# Editing a minibinder against a HicB-like antitoxin

The target is a protein from Aurantimonadaceae containing a HicB-like antitoxin domain, and the sequence used may be only part of it. Its binding site combines strands, acidic and glycine-rich loops, and one face of a helix.

Target sequence: MNQYQIMIAPLTEADGGGYVAYIPDLQGCMSDGESPEEALANLRDAYSEWIDTYEKLGREVPKPGTYGRAMQAKSREIADRFEKLDAEVKDLQEKAEHFSAWLRFSELTGVDPGGPLPPEFVSKTC

Starting binder, 74 residues: QSANERKLTRYLRAVYRFIRNRAEDGDRDDEGLPVFIEVAVRWAAKRFGLSEEEARELLEEYGPKFAEEEAAAQ

Co-folded model of the target and the binder:
Amino acid sequence: MNQYQIMIAPLTEADGGGYVAYIPDLQGCMSDGESPEEALANLRDAYSEWIDTYEKLGREVPKPGTYGRAMQAKSREIADRFEKLDAEVKDLQEKAEHFSAWLRFSELTGVDPGGPLPPEFVSKTC
Amino acid sequence: QSANERKLTRYLRAVYRFIRNRAEDGDRDDEGLPVFIEVAVRWAAKRFGLSEEEARELLEEYGPKFAEEEAAAQ
Repeated sequence: MNQYQIMIAPLTEADGGGYVAYIPDLQGCMSDGESPEEALANLRDAYSEWIDTYEKLGREVPKPGTYGRAMQAKSREIADRFEKLDAEVKDLQEKAEHFSAWLRFSELTGVDPGGPLPPEFVSKTC
Repeated sequence: QSANERKLTRYLRAVYRFIRNRAEDGDRDDEGLPVFIEVAVRWAAKRFGLSEEEARELLEEYGPKFAEEEAAAQ
């Protein structure tokens, strides 16, 4: 396990105190202890169990750095989704402004706004 | 409660938080369940002297309790 990044952090009293230790590249490879040294020693044992379990299941052990690359890819995917949502919000705002102008036109001219909506206000999805 | 119960609860809480944070991104079995749950069950059983069935039942029992704790701490 010396090729993997190891994380050790204190826990609050509400979380039971002590320390948690884990390997981000190996999902669920974690343990805890009353000191950083104890948490690390328990993590070594959890790592052995993690390897045995994955071998028993016939699953490939992730290489070091796998989690970091996956998180970068996920962050990019999320950013792309926000960009698309922002564009949708701007499009809806433009449609709402157009509809508001139509209502204002109706108020000023006495044309009944209960008539058919202009085509640009009608959803294009089936 | 006993020192062993506190240590068990601490470990189970860490597992719950990992599930909450990684549920969509993890390695999954043919039924769609996170594979690391088997790791957590086996390690808890070995560390705390439980059967794997007992460890699995505790992990399933404590999830809602931890969710309630987080909601109350807000």

The binder lays its first helix across target Asp15, Met30 and Asp32, and its second along the target helix around Glu49 and Tyr54. All structures, and all verdicts on whether an edit helps binding, come from computation rather than experiment.

Each candidate is made from, and compared with, the best design so far, called the parent sequence. Residues belong to the binder unless marked as the target's.

## Candidate 1

Q: Ala14, in the first helix, only grazes target Val20 and Met30. What does p.Ala14Gln do?

A: The modelled interface improves, and the edit is kept. Gln14 packs against target Val20, probably because its longer side chain spans a gap that alanine leaves open.

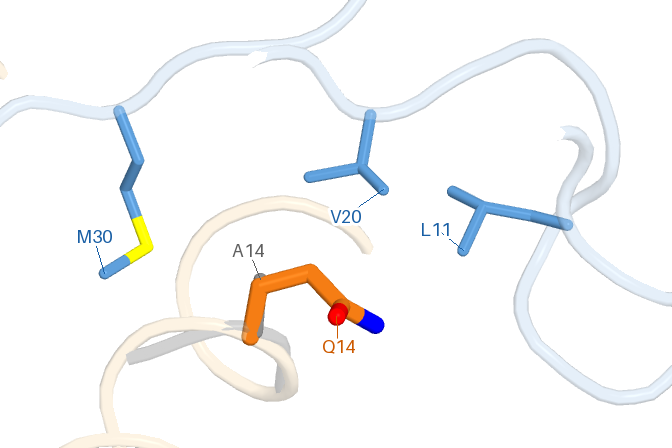
The p.Ala14Gln edit near target Leu11, Val20 and Met30, with the old side chain gray, the new one orange and target residues blue. Dashes in these pictures mark polar contacts in a single prediction; the text goes by what most predictions agree on, which may be fewer bonds.

## Candidate 2

Q: Val15 brushes target Met30, while Val39, in the second helix, rests on target Trp50, Thr53 and Tyr54. What follows from p.Val15Glu with p.Val39Leu?

A: The modelled interface deteriorates sharply. Glu15 packs on target Met30, and Leu39 keeps valine's partners. A charge beside methionine or extra bulk against the target helix could be responsible, but the pair cannot be separated.

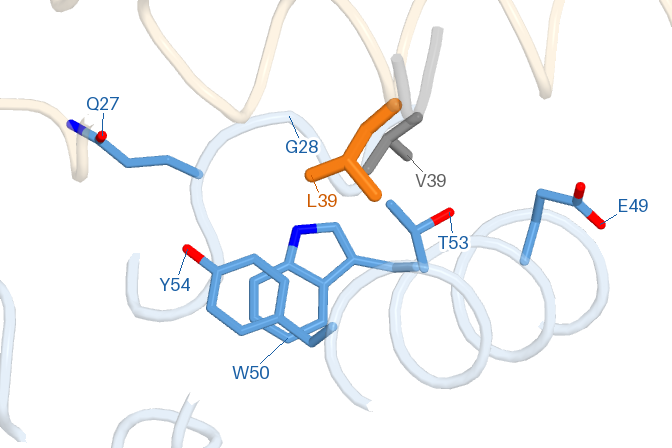
The p.Val39Leu edit near target Trp50, Thr53 and Tyr54.

## Candidate 3

Q: In the second helix, Val35 lies against target Tyr54 and Arg59, and Glu38 against target Thr53. How do p.Val35Ile and p.Glu38His fare?

A: The modelled interface is essentially unchanged, so the parent sequence stays. Ile35 also reaches target Leu57, while His38 only skims target Thr53. The small gain and loss may cancel.

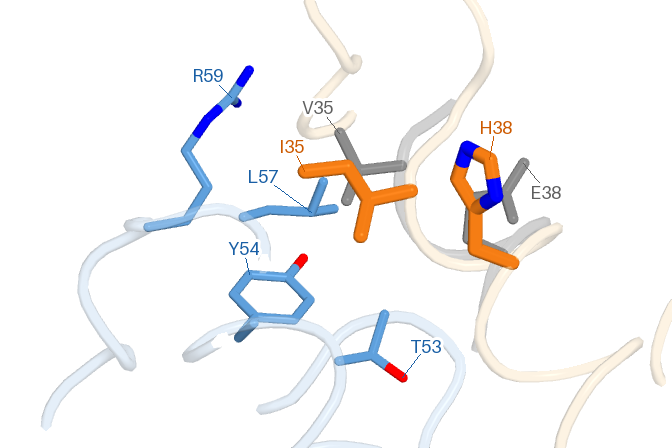
The p.Val35Ile and p.Glu38His edits near target Thr53, Tyr54, Leu57 and Arg59.

## Candidate 4

Q: Arg10, in the first helix, forms salt bridges with target Asp32 and Glu34, hydrogen-bonds to the target Gly17 backbone and packs on target Leu11 and Gly16. Gln14 touches target Val20. What comes of p.Arg10Thr with p.Gln14His?

A: There is a large deterioration in the modelled interface. Thr10 contacts only target Asp15, and His14 shifts to target Met30. Lys7 picks up both acids, apparently without making up for arginine's lost network, though either edit may contribute.

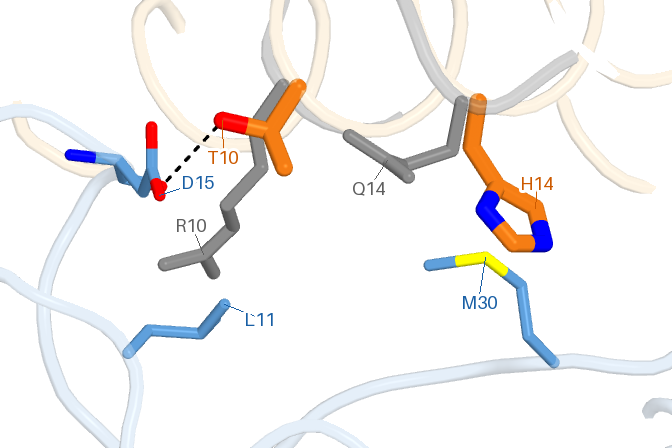
The p.Arg10Thr and p.Gln14His edits near target Leu11, Asp15 and Met30, with the old binder laid onto the new pose.

## Candidate 5

Q: Glu38 touches target Thr53. Trp43, further along the second helix, hydrogen-bonds to target Ser31 and packs on target Asp45, Ala46 and Glu49. What is the effect of p.Glu38Lys with p.Trp43Tyr?

A: The modelled interface improves, and both edits enter the parent sequence. Tyr43 keeps those contacts and adds a hydrogen bond to the target Asn42 backbone, while Lys38 lightly touches target Thr53 and Leu57. A better-fitting ring or a positive charge near an acidic surface could explain the gain.

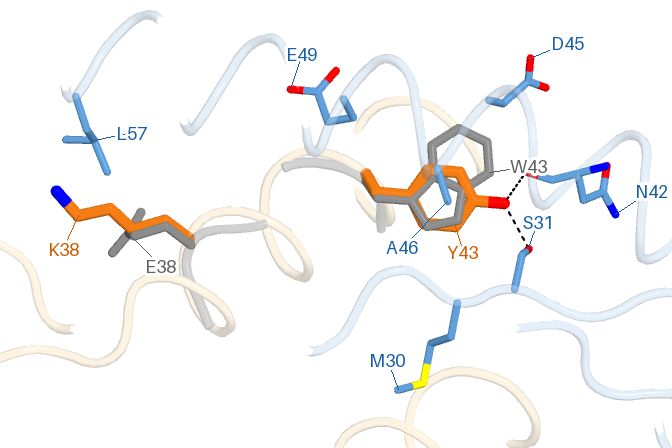
The p.Trp43Tyr and p.Glu38Lys edits near target Ser31, Asn42, Glu49 and Leu57.

## Candidate 6

Q: Arg10 bridges target Asp32 and Glu34, and neighbouring Tyr11 lies on target Met30 and Ser31. What happens with p.Arg10Tyr and p.Tyr11His?

A: The modelled interface deteriorates badly. His11 keeps tyrosine's partners and hydrogen-bonds to target Asp32. Tyr10 packs on target Leu11, Asp15 and Val20, but that probably cannot replace the lost salt bridges.

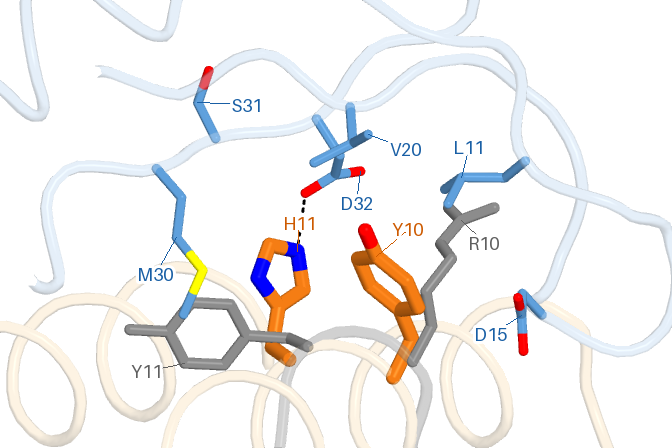
The p.Arg10Tyr and p.Tyr11His edits near target Leu11, Asp15, Met30 and Asp32, with the old binder laid onto the new pose.

## Candidate 7

Q: Arg10 pairs with target Asp32 and Glu34, while Phe18, later in the same helix, covers target Gln27, Gly28 and Met30. How does the binder take p.Arg10His with p.Phe18Leu?

A: A steep deterioration of the modelled interface follows. His10 touches target Leu11 and hydrogen-bonds to target Asp15, and Leu18 retains only target Gln27. Histidine is shorter than arginine and mostly uncharged, and leucine covers less than phenylalanine, so both may cost something.

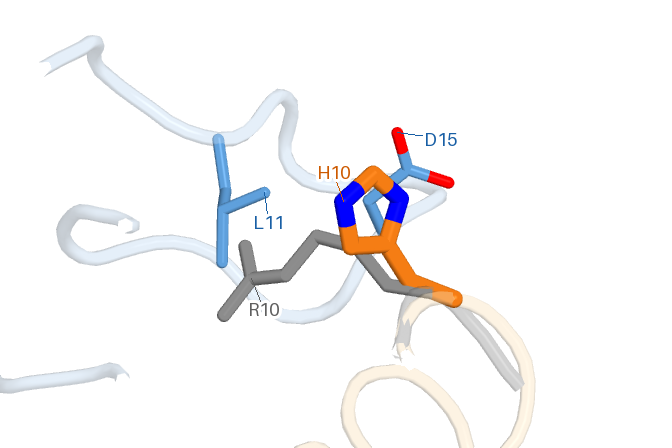
The p.Arg10His edit near target Leu11 and Asp15, with the old binder laid onto the new pose.

## Candidate 8

Q: Arg13, in the first helix, leans on target Asp15. What does p.Arg13Ala change?

A: The modelled interface deteriorates, and the edit is dropped. Ala13 has no lasting contact with the target. This single edit suggests that a long, positive side chain is useful beside the acidic loop.

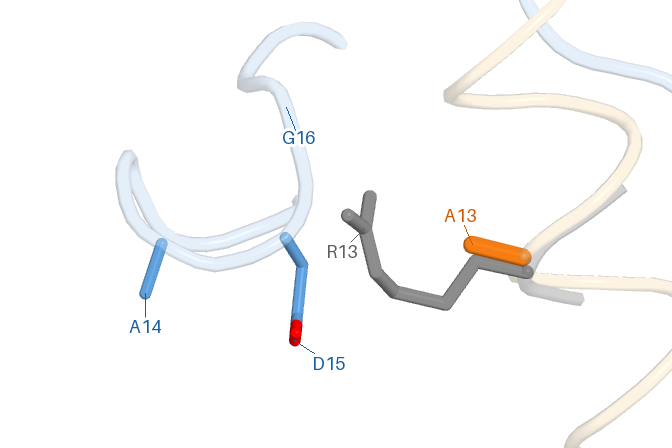
The p.Arg13Ala edit near target Ala14, Asp15 and Gly16.

## Candidate 9

Q: In the loop between the first two helices, Arg28 makes a backbone hydrogen bond to target Arg59, which Asp29 barely reaches. What results from p.Arg28Trp with p.Asp29Trp?

A: The modelled interface holds roughly level, and neither edit is kept. Trp28 grazes target Gln27, and Trp29 finds no stable partner. Large rings seem to have little to pack against here.

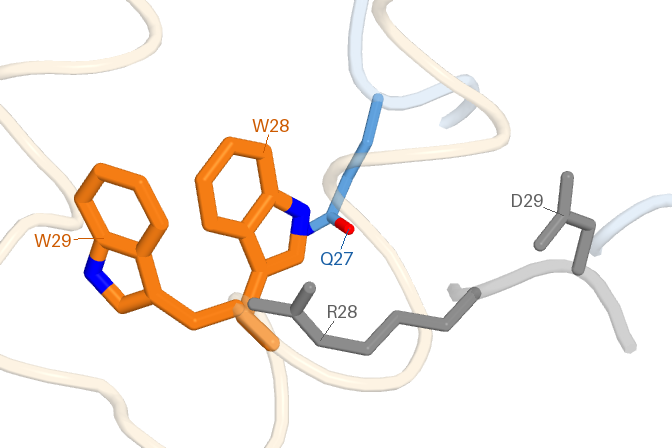
The p.Arg28Trp and p.Asp29Trp edits near target Gln27, with the old binder laid onto the new pose.

## Candidate 10

Q: Arg10 links the target's glycine-rich loop to target Asp32 and Glu34, and Lys38 skims target Thr53 and Leu57. Where do p.Arg10Asn and p.Lys38Asn lead?

A: The modelled interface deteriorates greatly. Asn10 packs and hydrogen-bonds at target Gly16 but forms no salt bridges, and Asn38 just brushes target Thr53. Position 10 gives up far more, making it the likelier cause.

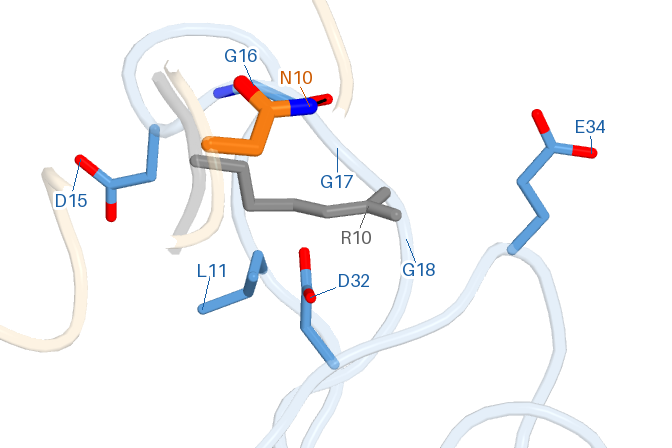
The p.Arg10Asn edit near target Gly16, Asp32 and Glu34.

## Candidate 11

Q: Asn4, near the binder's start, has no regular target contact, and Val35 packs on target Tyr54 and Leu57. What do p.Asn4Asp and p.Val35Met bring?

A: Little changes in the modelled interface, so the parent sequence stands. Asp4 stays clear of the target, and Met35 keeps valine's partners. This patch appears to accept nonpolar side chains of different shapes.

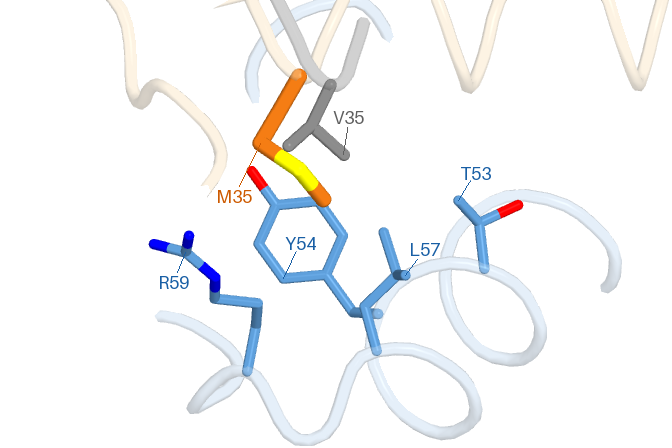
The p.Val35Met edit near target Tyr54 and Leu57.

## Candidate 12

Q: Loop residue Asp27 packs against and hydrogen-bonds to target Tyr54, and makes a backbone hydrogen bond to target Gln27. What does p.Asp27Glu do?

A: The modelled interface neither improves nor deteriorates appreciably, and the edit is set aside. The longer Glu27 trades those contacts for a salt bridge with target Arg59, apparently an even exchange.

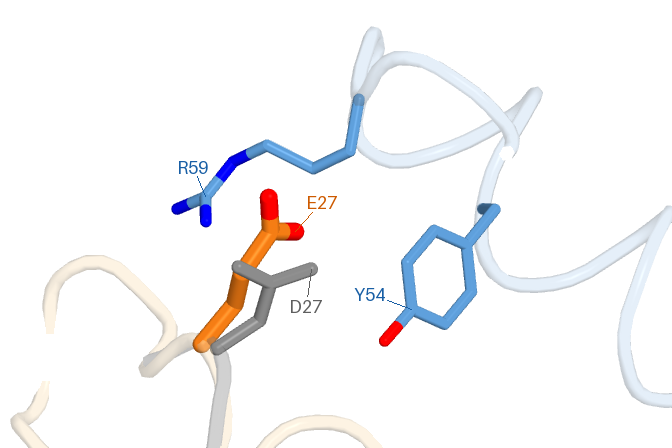
The p.Asp27Glu edit near target Tyr54 and Arg59.

## Candidate 13

Q: Phe36, in the second helix, now barely meets target Gln27 and Gly28. Gly63, in the third, has no steady target contact. How do p.Phe36Ile and p.Gly63Phe turn out?

A: Together they improve the modelled interface and are carried forward. Ile36 packs on target Gln27 and Gly28, perhaps fitting better than the ring. Phe63 remains off the interface, though replacing glycine could steady its helix. Neither edit can take sole credit.

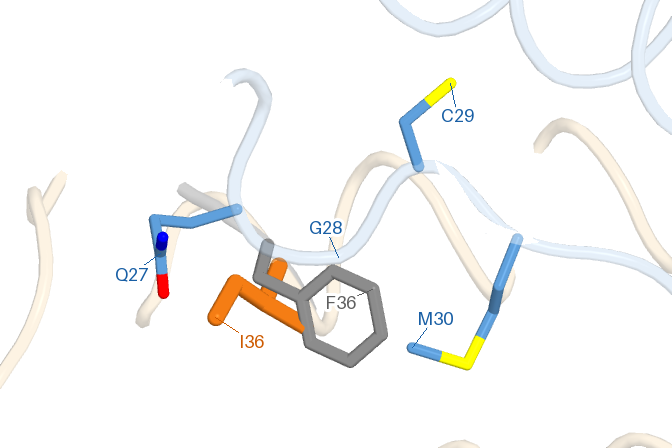
The p.Phe36Ile edit near target Gln27 and Gly28.

## Candidate 14

Q: Arg10 bonds to the backbone of target Gly16 and Gly17 and bridges target Asp32 and Glu34. Tyr11 rests on target Met30 and Ser31. What follows from p.Arg10Pro with p.Tyr11Trp?

A: The modelled interface deteriorates severely. Pro10 merely packs on target Asp15 and Gly16, and Trp11 moves to target Asp32. Besides lacking arginine's charge, proline has no backbone hydrogen to donate and may distort the helix.

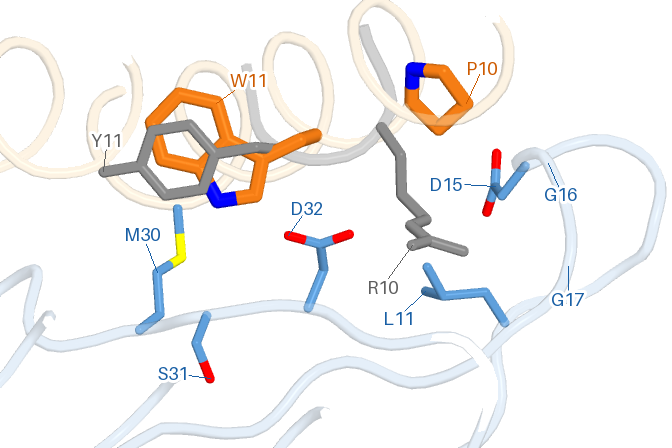
The p.Arg10Pro and p.Tyr11Trp edits near target Asp15, Gly16, Met30 and Asp32.

## Candidate 15

Q: Arg13 touches target Asp15. Tyr43 hydrogen-bonds to target Ser31 and Asn42 and packs on target Ser31, Asp45, Ala46 and Glu49. What is the effect of p.Arg13Lys with p.Tyr43Phe?

A: The modelled interface stays much the same, as the parent sequence is retained. Lys13 forms a salt bridge with target Asp15. Phe43 loses both hydrogen bonds but keeps the packing, suggesting that the ring matters more than its hydroxyl, unless lysine masks a loss.

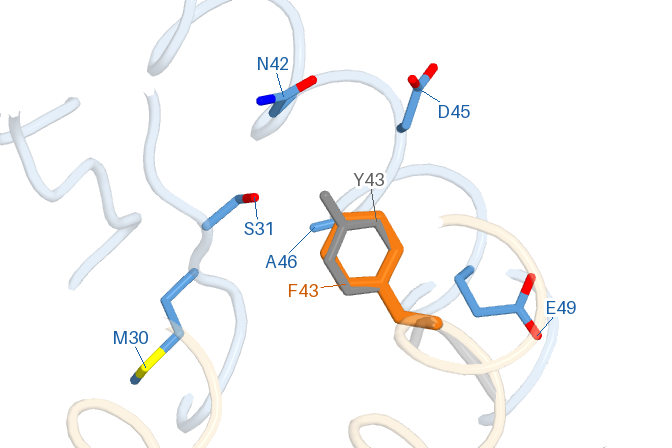
The p.Tyr43Phe edit near target Ser31, Asn42, Ala46 and Glu49.

## Candidate 16

Q: Arg10 holds target Asp32 and Glu34, while Tyr43 sits between target Ser31 and the target helix. What comes of p.Arg10Asn with p.Tyr43Asn?

A: The result is a heavy deterioration of the modelled interface. Asn10 only grazes target Asp15, Gly16 and Asp32, and Asn43 packs on target Ala46 alone. Asparagine is probably too short for either role, although each edit's share is unknown.

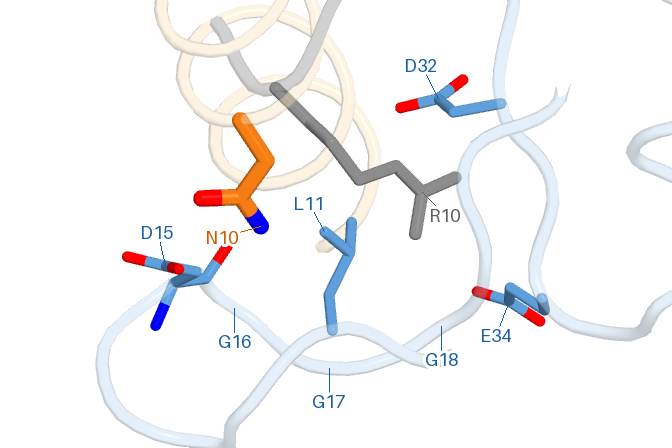
The p.Arg10Asn edit near target Asp15, Gly16, Asp32 and Glu34.

## Candidate 17

Q: Arg6, early in the first helix, hydrogen-bonds to the target Gly16 backbone and pairs with target Glu34. Val35 lies on target Tyr54 and Leu57. How do p.Arg6Tyr and p.Val35Ile fare?

A: No real change shows in the modelled interface, and neither edit is adopted. Tyr6 keeps the hydrogen bond and packs on target Gly16, while Ile35 adds target Arg59. The lost salt bridge seems dispensable, perhaps because Arg10 still engages that acid.

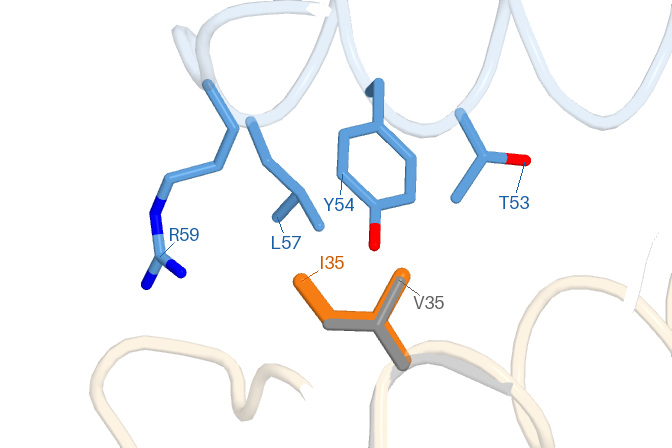
The p.Val35Ile edit near target Tyr54, Leu57 and Arg59.

## Candidate 18

Q: Arg17, in the first helix, forms a salt bridge with target Asp15, and Arg28 makes a backbone hydrogen bond to target Arg59. What happens with p.Arg17Lys and p.Arg28Leu?

A: The modelled interface is about as before, leaving the parent sequence in place. Lys17 preserves the salt bridge, so either positive side chain seems adequate. Leu28 loses the hydrogen bond and brushes target Gln27, at little apparent cost.

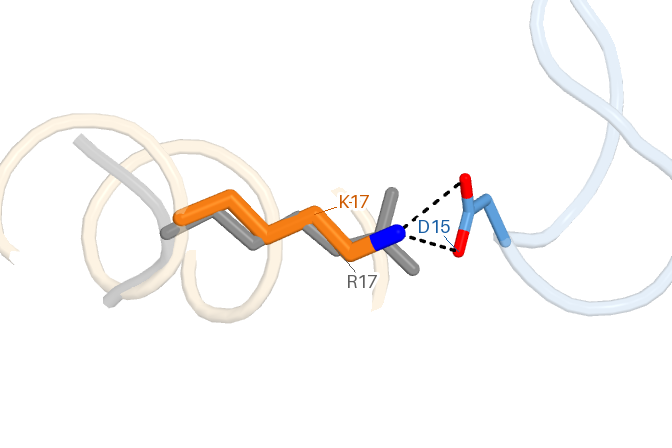
The p.Arg17Lys edit near target Asp15.

## Candidate 19

Q: Gln14 packs on target Val20, and Val35 on target Tyr54 and Leu57. What results from p.Gln14Glu with p.Val35Gln?

A: The modelled interface deteriorates by a wide margin. Glu14 touches target Leu11 and Val20 but brings a negative charge close to target Asp15. Gln35 puts a polar amide against target Thr53, Tyr54 and Leu57. Charge repulsion, a poorer match to the nonpolar patch, or both could be responsible.

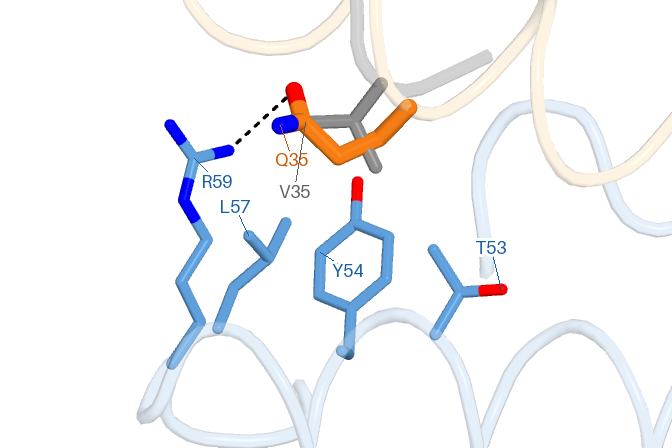
The p.Val35Gln edit near target Thr53, Tyr54 and Leu57.

## What this target wants from a binder

The best design is candidate 13, carrying p.Ala14Gln, p.Phe36Ile, p.Glu38Lys, p.Trp43Tyr and p.Gly63Phe. Its modelled interface is confidently predicted and greatly improved over the start.

Final sequence: QSANERKLTRYLRQVYRFIRNRAEDGDRDDEGLPVIIKVAVRYAAKRFGLSEEEARELLEEYFPKFAEEEAAAQ

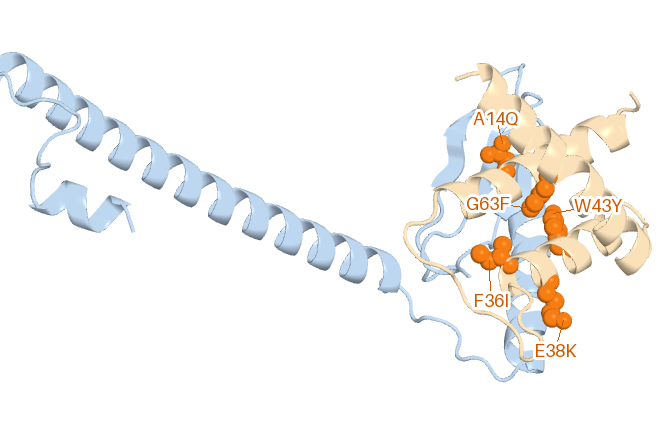
The final complex, with the target pale blue, the binder pale orange and side chains that differ from the start as orange spheres.

The predictions favor a positively charged first helix facing the target's acids. Arg10 appears central, reaching target Asp32, Glu34 and the glycine-rich loop at once. Every candidate replacing it is predicted to be far worse, although each also carries another edit. Positions 13 and 17 suit arginine or lysine beside target Asp15, and position 14 suits neutral glutamine against target Val20. Tyr11 and Phe18 cover the area around target Met30.

In the second helix, the predictions favor a nonpolar residue at 35 against target Tyr54 and Leu57, and an aromatic ring at 43. The best design also has Ile36 on target Gln27 and Gly28, Lys38 on target Thr53 and Leu57, and Val39 on target Trp50 and Thr53. Arg42 and Lys46 pair with target Glu49, and Arg47 with target Asp32, though these three are never edited.

Positions 4, 6 and 27 to 29 tolerate the edits tried without a predicted gain. The predictions argue against losing Arg10 or trimming position 13 to alanine. Less certainly, since the evidence comes from paired edits, they disfavor acids at 14 or 15, a polar residue at 35, extra bulk at 39, and smaller nonaromatic residues at 18 or 43.